# Antibody swaps against a Variovorax biotin/lipoyl attachment domain

The surface this antibody Fv covers combines an acidic loop, short stretches of strand, and neighbouring loops that offer hydrophobic side chains and exposed backbone. It belongs to a biotin/lipoyl attachment domain-containing protein from Variovorax. Every structure and binding outcome here is computed rather than measured.

Target: MQDIALRTPQLAAWLAGTDIGLLELRTPEGTLRLGRQGDEIIELPDEEAEPELLVIHAPSVGVFLHSHPLAAAPLVRIGEHVEAGQTVGLLKIGPLLLPVTAPQAGIVDGVHAADGLAVGFGTPLVGVHPL

Starting design: VH: EVQLLESGGGLVQPGGSLRLSCAASGFTVSSASMSWVRQAPGKGLEWVSSIYRSKSEIYYADSVKGRFTISRDNSKNTLYLQMNSLRAEDTAVYYCARGVVIRYRFLHGIGVWGQGTTVTVSS VL: QAVLTQPASLSASPGASASLTCTLRSGFRVDLYLIYWYQQKPGSPPQYLLRYNSDSDKQQGSGVPSRFSGSKDASANAGILLISGLQSEDEADYYCMIYYGMRHVFGGGTKLTVL

Predicted structure:
Amino acid sequence: MQDIALRTPQLAAWLAGTDIGLLELRTPEGTLRLGRQGDEIIELPDEEAEPELLVIHAPSVGVFLHSHPLAAAPLVRIGEHVEAGQTVGLLKIGPLLLPVTAPQAGIVDGVHAADGLAVGFGTPLVGVHPL
Amino acid sequence: EVQLLESGGGLVQPGGSLRLSCAASGFTVSSASMSWVRQAPGKGLEWVSSIYRSKSEIYYADSVKGRFTISRDNSKNTLYLQMNSLRAEDTAVYYCARGVVIRYRFLHGIGVWGQGTTVTVSS
Amino acid sequence: QAVLTQPASLSASPGASASLTCTLRSGFRVDLYLIYWYQQKPGSPPQYLLRYNSDSDKQQGSGVPSRFSGSKDASANAGILLISGLQSEDEADYYCMIYYGMRHVFGGGTKLTVL
Repeated sequence: MQDIALRTPQLAAWLAGTDIGLLELRTPEGTLRLGRQGDEIIELPDEEAEPELLVIHAPSVGVFLHSHPLAAAPLVRIGEHVEAGQTVGLLKIGPLLLPVTAPQAGIVDGVHAADGLAVGFGTPLVGVHPL
Repeated sequence: EVQLLESGGGLVQPGGSLRLSCAASGFTVSSASMSWVRQAPGKGLEWVSSIYRSKSEIYYADSVKGRFTISRDNSKNTLYLQMNSLRAEDTAVYYCARGVVIRYRFLHGIGVWGQGTTVTVSS
Repeated sequence: QAVLTQPASLSASPGASASLTCTLRSGFRVDLYLIYWYQQKPGSPPQYLLRYNSDSDKQQGSGVPSRFSGSKDASANAGILLISGLQSEDEADYYCMIYYGMRHVFGGGTKLTVL
């Protein structure tokens, strides 16, 4: 922290002499962000970062189902918290129903295949934002 | 204040190339999903491409796949769209867009739009 | 067949309410998708209005009047944008959007006329 604060004027002066629009320096002590506003270099506040994207893909060919054939409710909904190993959809392969599972805990952020869609290996099925 | 300013539009012949730029201010392009969305004259909105925090998460509409390349330069805080093998149907206003950002959730929505830059593909 | 279907036009009187629909194609269940709404006035870029998943999972865009609200009609498999107390400045094109298949999928848009 103290070392970053002492170097901020030097970094701002250096940045002013370049065509760089944004400098972000990440250290164990913290993050310094410098940007342009008009002709000046200013310190920018920390901002929220978008979470990492995790997509659950089809493990094989089959027909993707949002719900068990005997149930009305979908196995997951957008915004729902899921646990590692939780079933988030089904893949029908002939007479078999293969569970599609979340590899880790998180929040469902997308349903990428329609109910009853024929899918192949690697087709995106469900998005989960890890916690 | 978050702002997006597109440039690089113009008139180009079929088969030609153009590079669109989107200068961002008030946020870091590497911290949010960024997209290009286009609108042909008198038509609706059509998503073109998105790039996520990880460069390995880049996606294209089928209509532009193989011809267009989305990229960003974090040192210039700028998003790009390289358009090659242009066709008449690529004629549109091209909008730069930033995703909705919320600390604990990936929402996949578009929250901020630029002013647009016009691309005309005509012989 | 389009994933999202919106009526091409809708007319309503000042002070009345307009209910704009965004119908999902068969195979898409509206209760599984977060519905985004955008307003676009002639010569301007689109502007984010709101998103709706449920009454406990929704958000109004910055500066968007409370007379704009979202809902879902499961029996019609549709997202709904309700605009109450219509004003002349509400005359615009309105687009719905969902995220599906790693894509941002837009409806065709509804032109709202306030007469």

Numbering runs sequentially along each chain, without an antibody numbering scheme, and binder residues are marked heavy or light. Each round makes a swap in the incumbent, the best design so far.

## Round 1: light L32V

Q: What follows from light L32V, in CDR-L1?

A: By the model, the design is far more likely to bind, and it becomes the incumbent. Leucine rests against target H66, P74 and R77. Valine keeps P74, trades the others for target V111, and forms a backbone-to-backbone hydrogen bond with target I78. The shorter side chain may let the loop settle closer, outweighing contacts lost elsewhere with target A49 and H112.

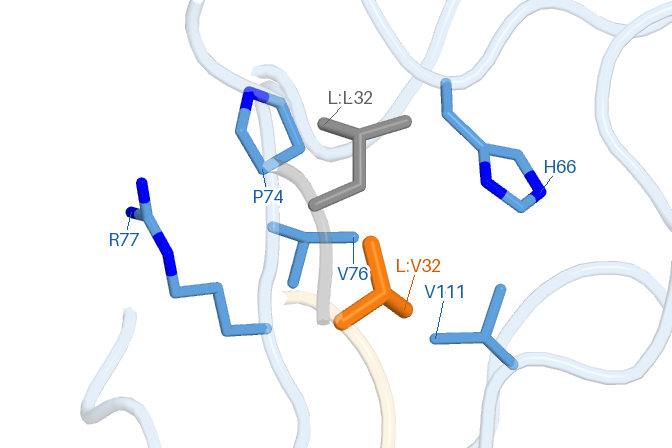
Light L32V, with the old side chain gray, the new one orange, and target H66, P74, V76, R77 and V111 blue. Only one of the repeated predictions is pictured each time, with dashes for its possible hydrogen bonds; the text goes by what most predictions agree on, which may be fewer bonds.

## Round 2: light F28Y

Q: How does adding a hydroxyl in CDR-L1, light F28Y, fare?

A: The predicted chance of binding is about the same, so the incumbent stays. Either ring lies against target A114. A new hydrogen bond from light Y100 to that residue's backbone brings no evident benefit.

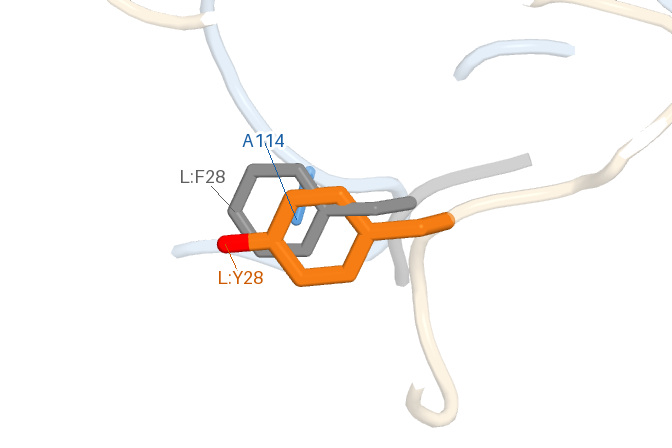
Light F28Y beside target A114.

## Round 3: light Y33S

Q: What does light Y33S do in the same loop?

A: It makes binding less likely in the model and is dropped. Tyrosine contacts target I78 and V111 and hydrogen-bonds to the V111 backbone. Serine only grazes I78, and light V32 loses its backbone bond there. Despite contacts gained elsewhere, the loop seems to need tyrosine's bulk and reach at this hydrophobic patch.

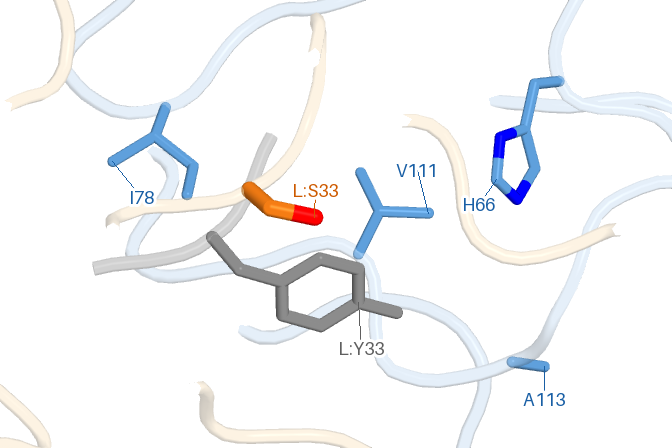
Light Y33S with target H66, I78, V111 and A113.

## Round 4: heavy F106Q

Q: What happens with heavy F106Q, in CDR-H3?

A: The model finds binding about equally likely, and phenylalanine stays. The ring touches target L53 and H129, whereas glutamine touches target D109 and H129. Heavy R53 also loses its packing against target E50. This partly polar site apparently accepts either side chain.

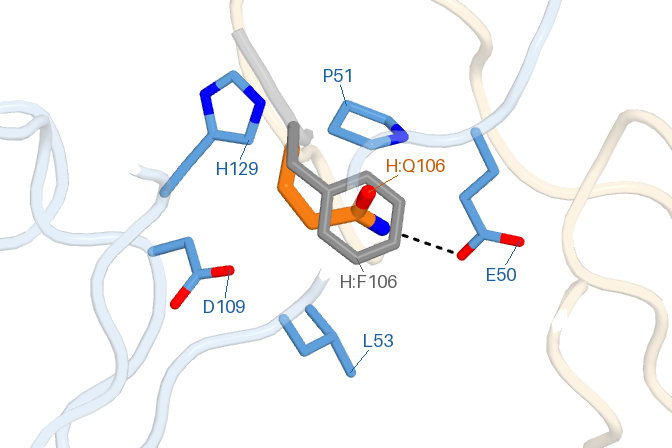
Heavy F106Q among target E50, P51, L53, D109 and H129.

## Round 5: heavy V101W

Q: How does a bulkier CDR-H3 residue, heavy V101W, compare?

A: The modelled likelihood of binding hardly moves, and the incumbent stands. Valine has no steady contact in the incumbent, while tryptophan lies along target A49, E50 and P51 and hydrogen-bonds to the A49 backbone. Added contact need not improve a design.

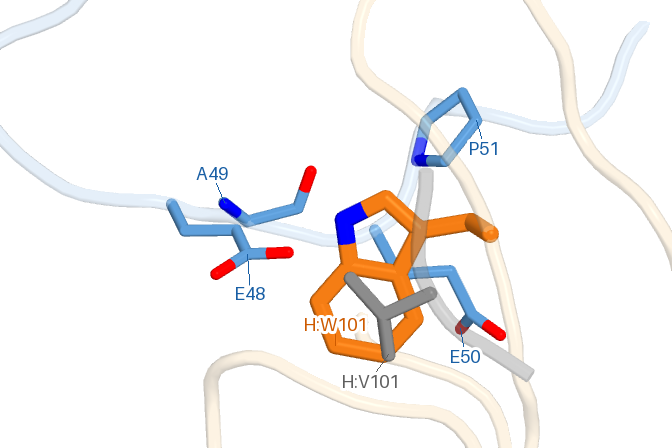
Heavy V101W near target E48 to P51, with the old binder laid onto the new pose.

## Round 6: light Y100Q

Q: What comes of light Y100Q, in CDR-L3?

A: This variant is more likely to bind, by the model, and takes over as incumbent. Tyrosine leans on target H112 and A113. Glutamine keeps the H112 contact and hydrogen-bonds to its backbone, while the light M102 backbone gains a bond to the same histidine. A flexible amide may suit this loop's exposed polar groups better than a ring.

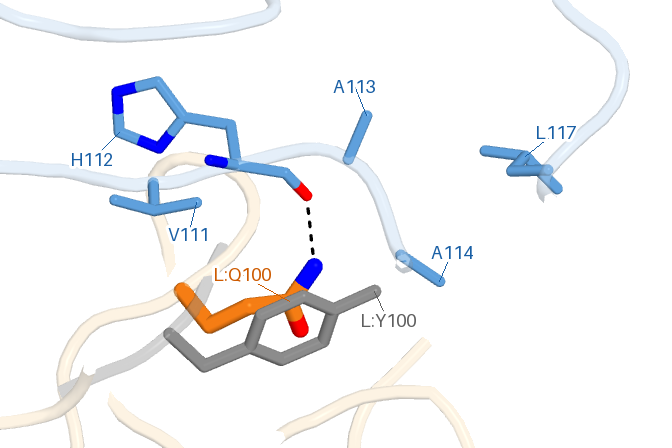
Light Y100Q with target V111, H112, A113, A114 and L117.

## Round 7: heavy S54H

Q: Where does heavy S54H, in CDR-H2, leave the design?

A: It is about as likely to bind in the model, so serine stays. Histidine reaches target E50, where serine has no steady contact, but the pose shifts and heavy F106 leaves target P51 and L53. These changes may cancel.

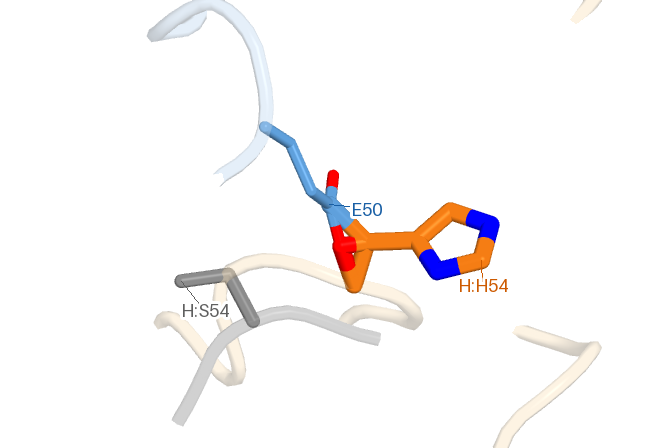
Heavy S54H beside target E50, with the old binder laid onto the new pose.

## Round 8: light L34Y

Q: What is the effect of light L34Y, in CDR-L1?

A: Binding becomes far less likely by the model, and the swap is discarded. Leucine sits against target I78, and tyrosine extends to target G79 as well. The pose shifts and heavy F106 loses target P51, suggesting that the larger ring fits only by displacing the binder.

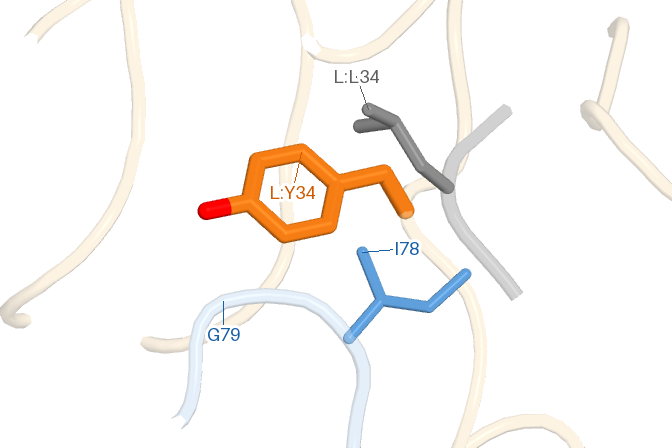
Light L34Y beside target I78 and G79.

## Round 9: heavy G99P

Q: How does heavy G99P, at the base of CDR-H3, turn out?

A: The model rates it more likely to bind, making it the incumbent. Neither residue steadily touches the target, so proline may act by restricting the loop's shape. As the pose shifts, heavy R53 gains a salt bridge with target E52, and the light D31 backbone bonds to target R77. Heavy F106 loses target L53, and light M102 loses target P124.

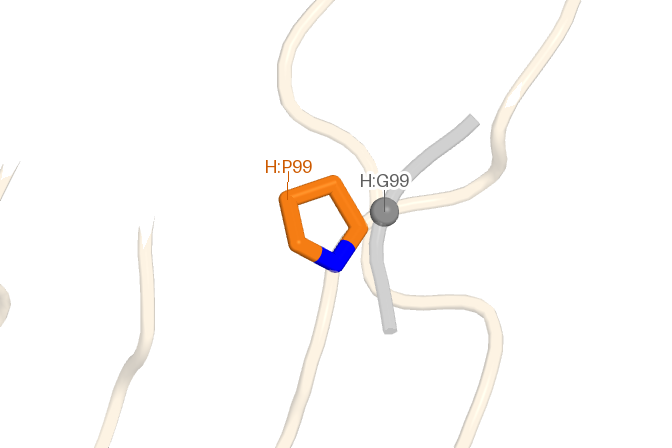
Heavy G99P, with no target residue close enough to draw.

## Round 10: heavy G26E

Q: What does adding a charge in CDR-H1, heavy G26E, do?

A: Predicted binding is essentially unchanged, and the swap is not kept. Glycine has no steady contact, while glutamate hydrogen-bonds to target Q37. Such a peripheral bond may merely replace bonds to water.

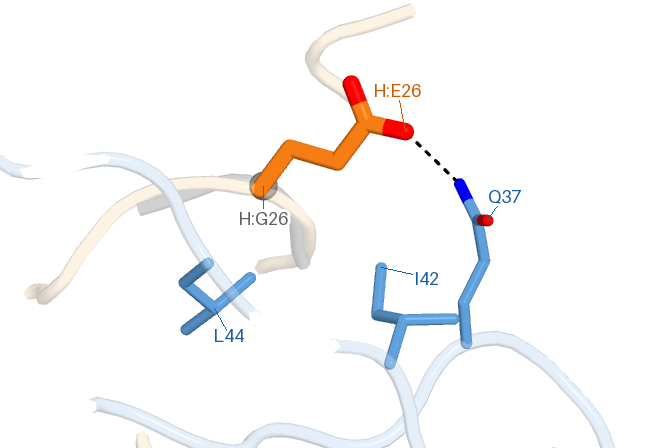
Heavy G26E near target Q37, I42 and L44, with the old binder laid onto the new pose.

## Round 11: light Y99D

Q: How does light Y99D, in CDR-L3, fare?

A: The design is far less likely to bind, by the model, so tyrosine stays. Its ring covers target D109, G110 and H112, whereas aspartate only brushes target I78. The pose shifts, and heavy S31 and S33 lose their hydrogen bonds to target E50. Losing the ring probably removes an anchor, and repulsion from target D109 may contribute.

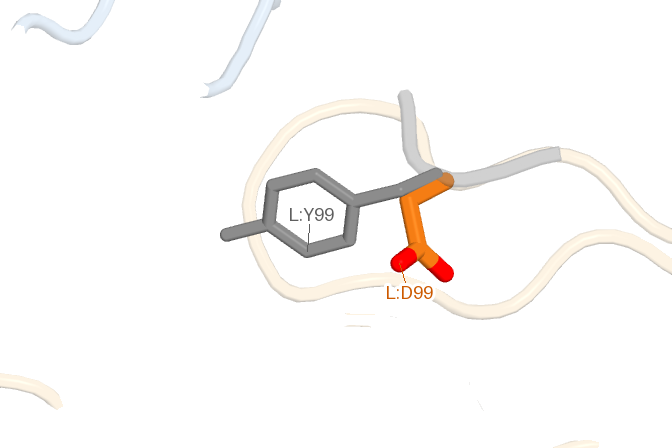
Light Y99D, with the old binder laid onto the new pose and no target residue close enough to draw.

## Round 12: light D31E

Q: What follows from lengthening a CDR-L1 acid, light D31E?

A: The model sees no real change in the chance of binding, and aspartate stays. Glutamate gives up contact with target P74 but keeps the bond to target R77, which uses the binder's backbone and so may tolerate either length.

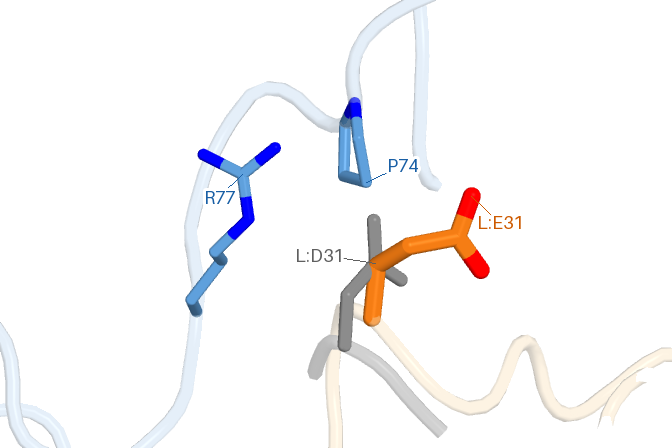
Light D31E with target P74 and R77.

## Round 13: heavy Y52R

Q: What happens with heavy Y52R, in CDR-H2?

A: Binding is less likely in the model, and the incumbent holds. Both residues touch target L53, so local contacts do not explain the result. Farther away, light M102 regains target P124, but light D31 loses its bond to target R77 and light Y99 leaves target D109, which may account for the cost.

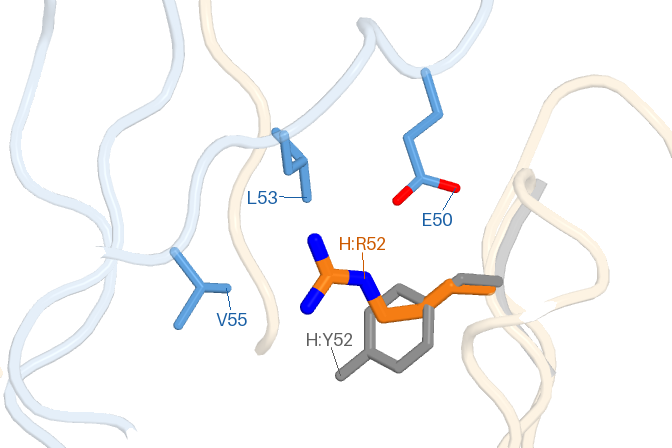
Heavy Y52R near target E50, L53 and V55, with the old binder laid onto the new pose.

## Round 14: heavy T28N

Q: How does heavy T28N, in CDR-H1, compare?

A: By the model it is about as likely to bind, and threonine stays. Neither residue steadily contacts the target at this stage. Heavy R53 loses its salt bridge with target E52, suggesting that the bridge is dispensable.

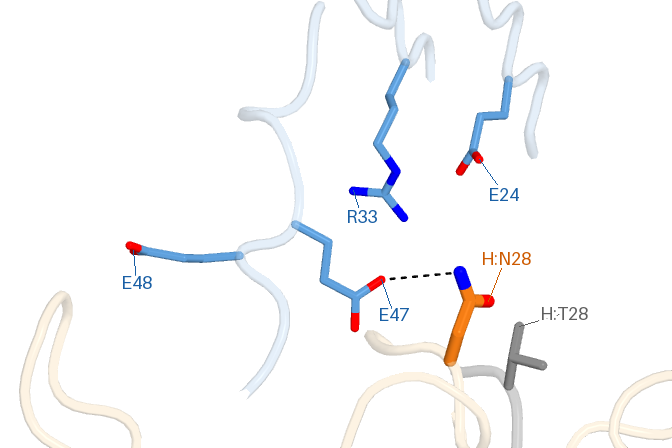
Heavy T28N with target E24, R33, E47 and E48.

## Round 15: light Y99A

Q: What does a small, uncharged residue in CDR-L3, light Y99A, do?

A: It leaves the design far less likely to bind in the model and is dropped. Alanine loses tyrosine's contacts with target D109, G110 and H112 and scarcely reaches target I78. Light G101 also loses its bond to target H112, and light M102 leaves target V55. Since alanine and aspartate both fare badly, the missing ring is a likelier cause than charge.

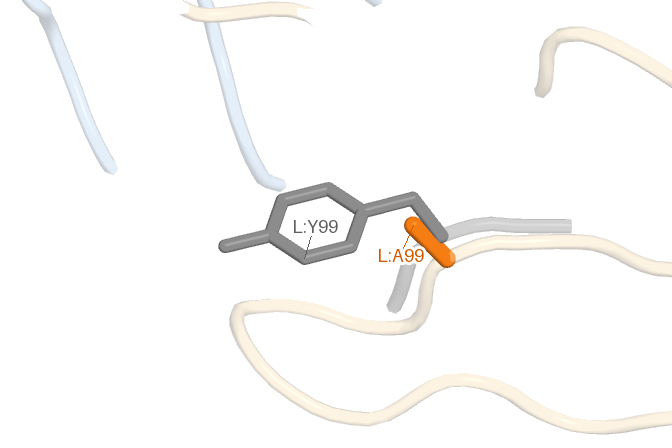
Light Y99A, with the old binder laid onto the new pose and no target residue close enough to draw.

## The final design

The overall best carries light L32V, light Y100Q and heavy G99P. By the model it is far more likely to bind than the start, and its interface is predicted with confidence.

Final design: VH: EVQLLESGGGLVQPGGSLRLSCAASGFTVSSASMSWVRQAPGKGLEWVSSIYRSKSEIYYADSVKGRFTISRDNSKNTLYLQMNSLRAEDTAVYYCARPVVIRYRFLHGIGVWGQGTTVTVSS VL: QAVLTQPASLSASPGASASLTCTLRSGFRVDVYLIYWYQQKPGSPPQYLLRYNSDSDKQQGSGVPSRFSGSKDASANAGILLISGLQSEDEADYYCMIYQGMRHVFGGGTKLTVL

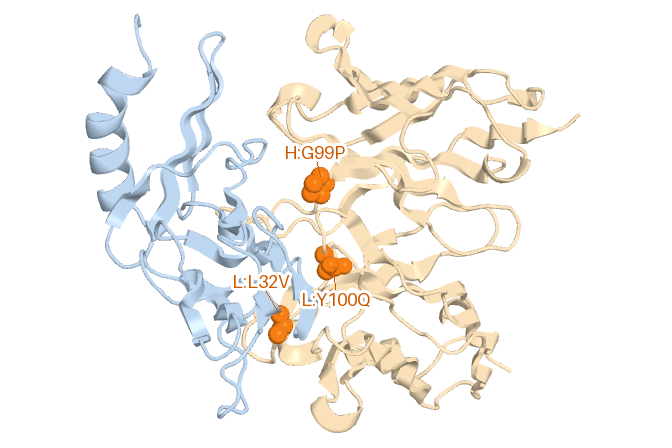
The final complex, with the target pale blue, the binder pale orange, and side chains that differ from the start as orange spheres.

## What this target wants

The predictions favor a light chain fitted closely around target I78 and D109 to H112. That means tyrosines at light 33 and 99, compact hydrophobic residues at light 32 and 34 (valine and leucine), and a hydrogen-bonding glutamine at light 100.

In the heavy chain, they favor proline at 99 and tyrosine over arginine at 52. Heavy S31, S33 and R53 hydrogen-bond to target E50, and heavy H108 to target D109, though no swap tests them.

The swaps to avoid, by the model, shrink light Y33 or Y99, or put a bulky ring at light 34. Extra contacts from heavy 26, 54 or 101 bring no predicted gain.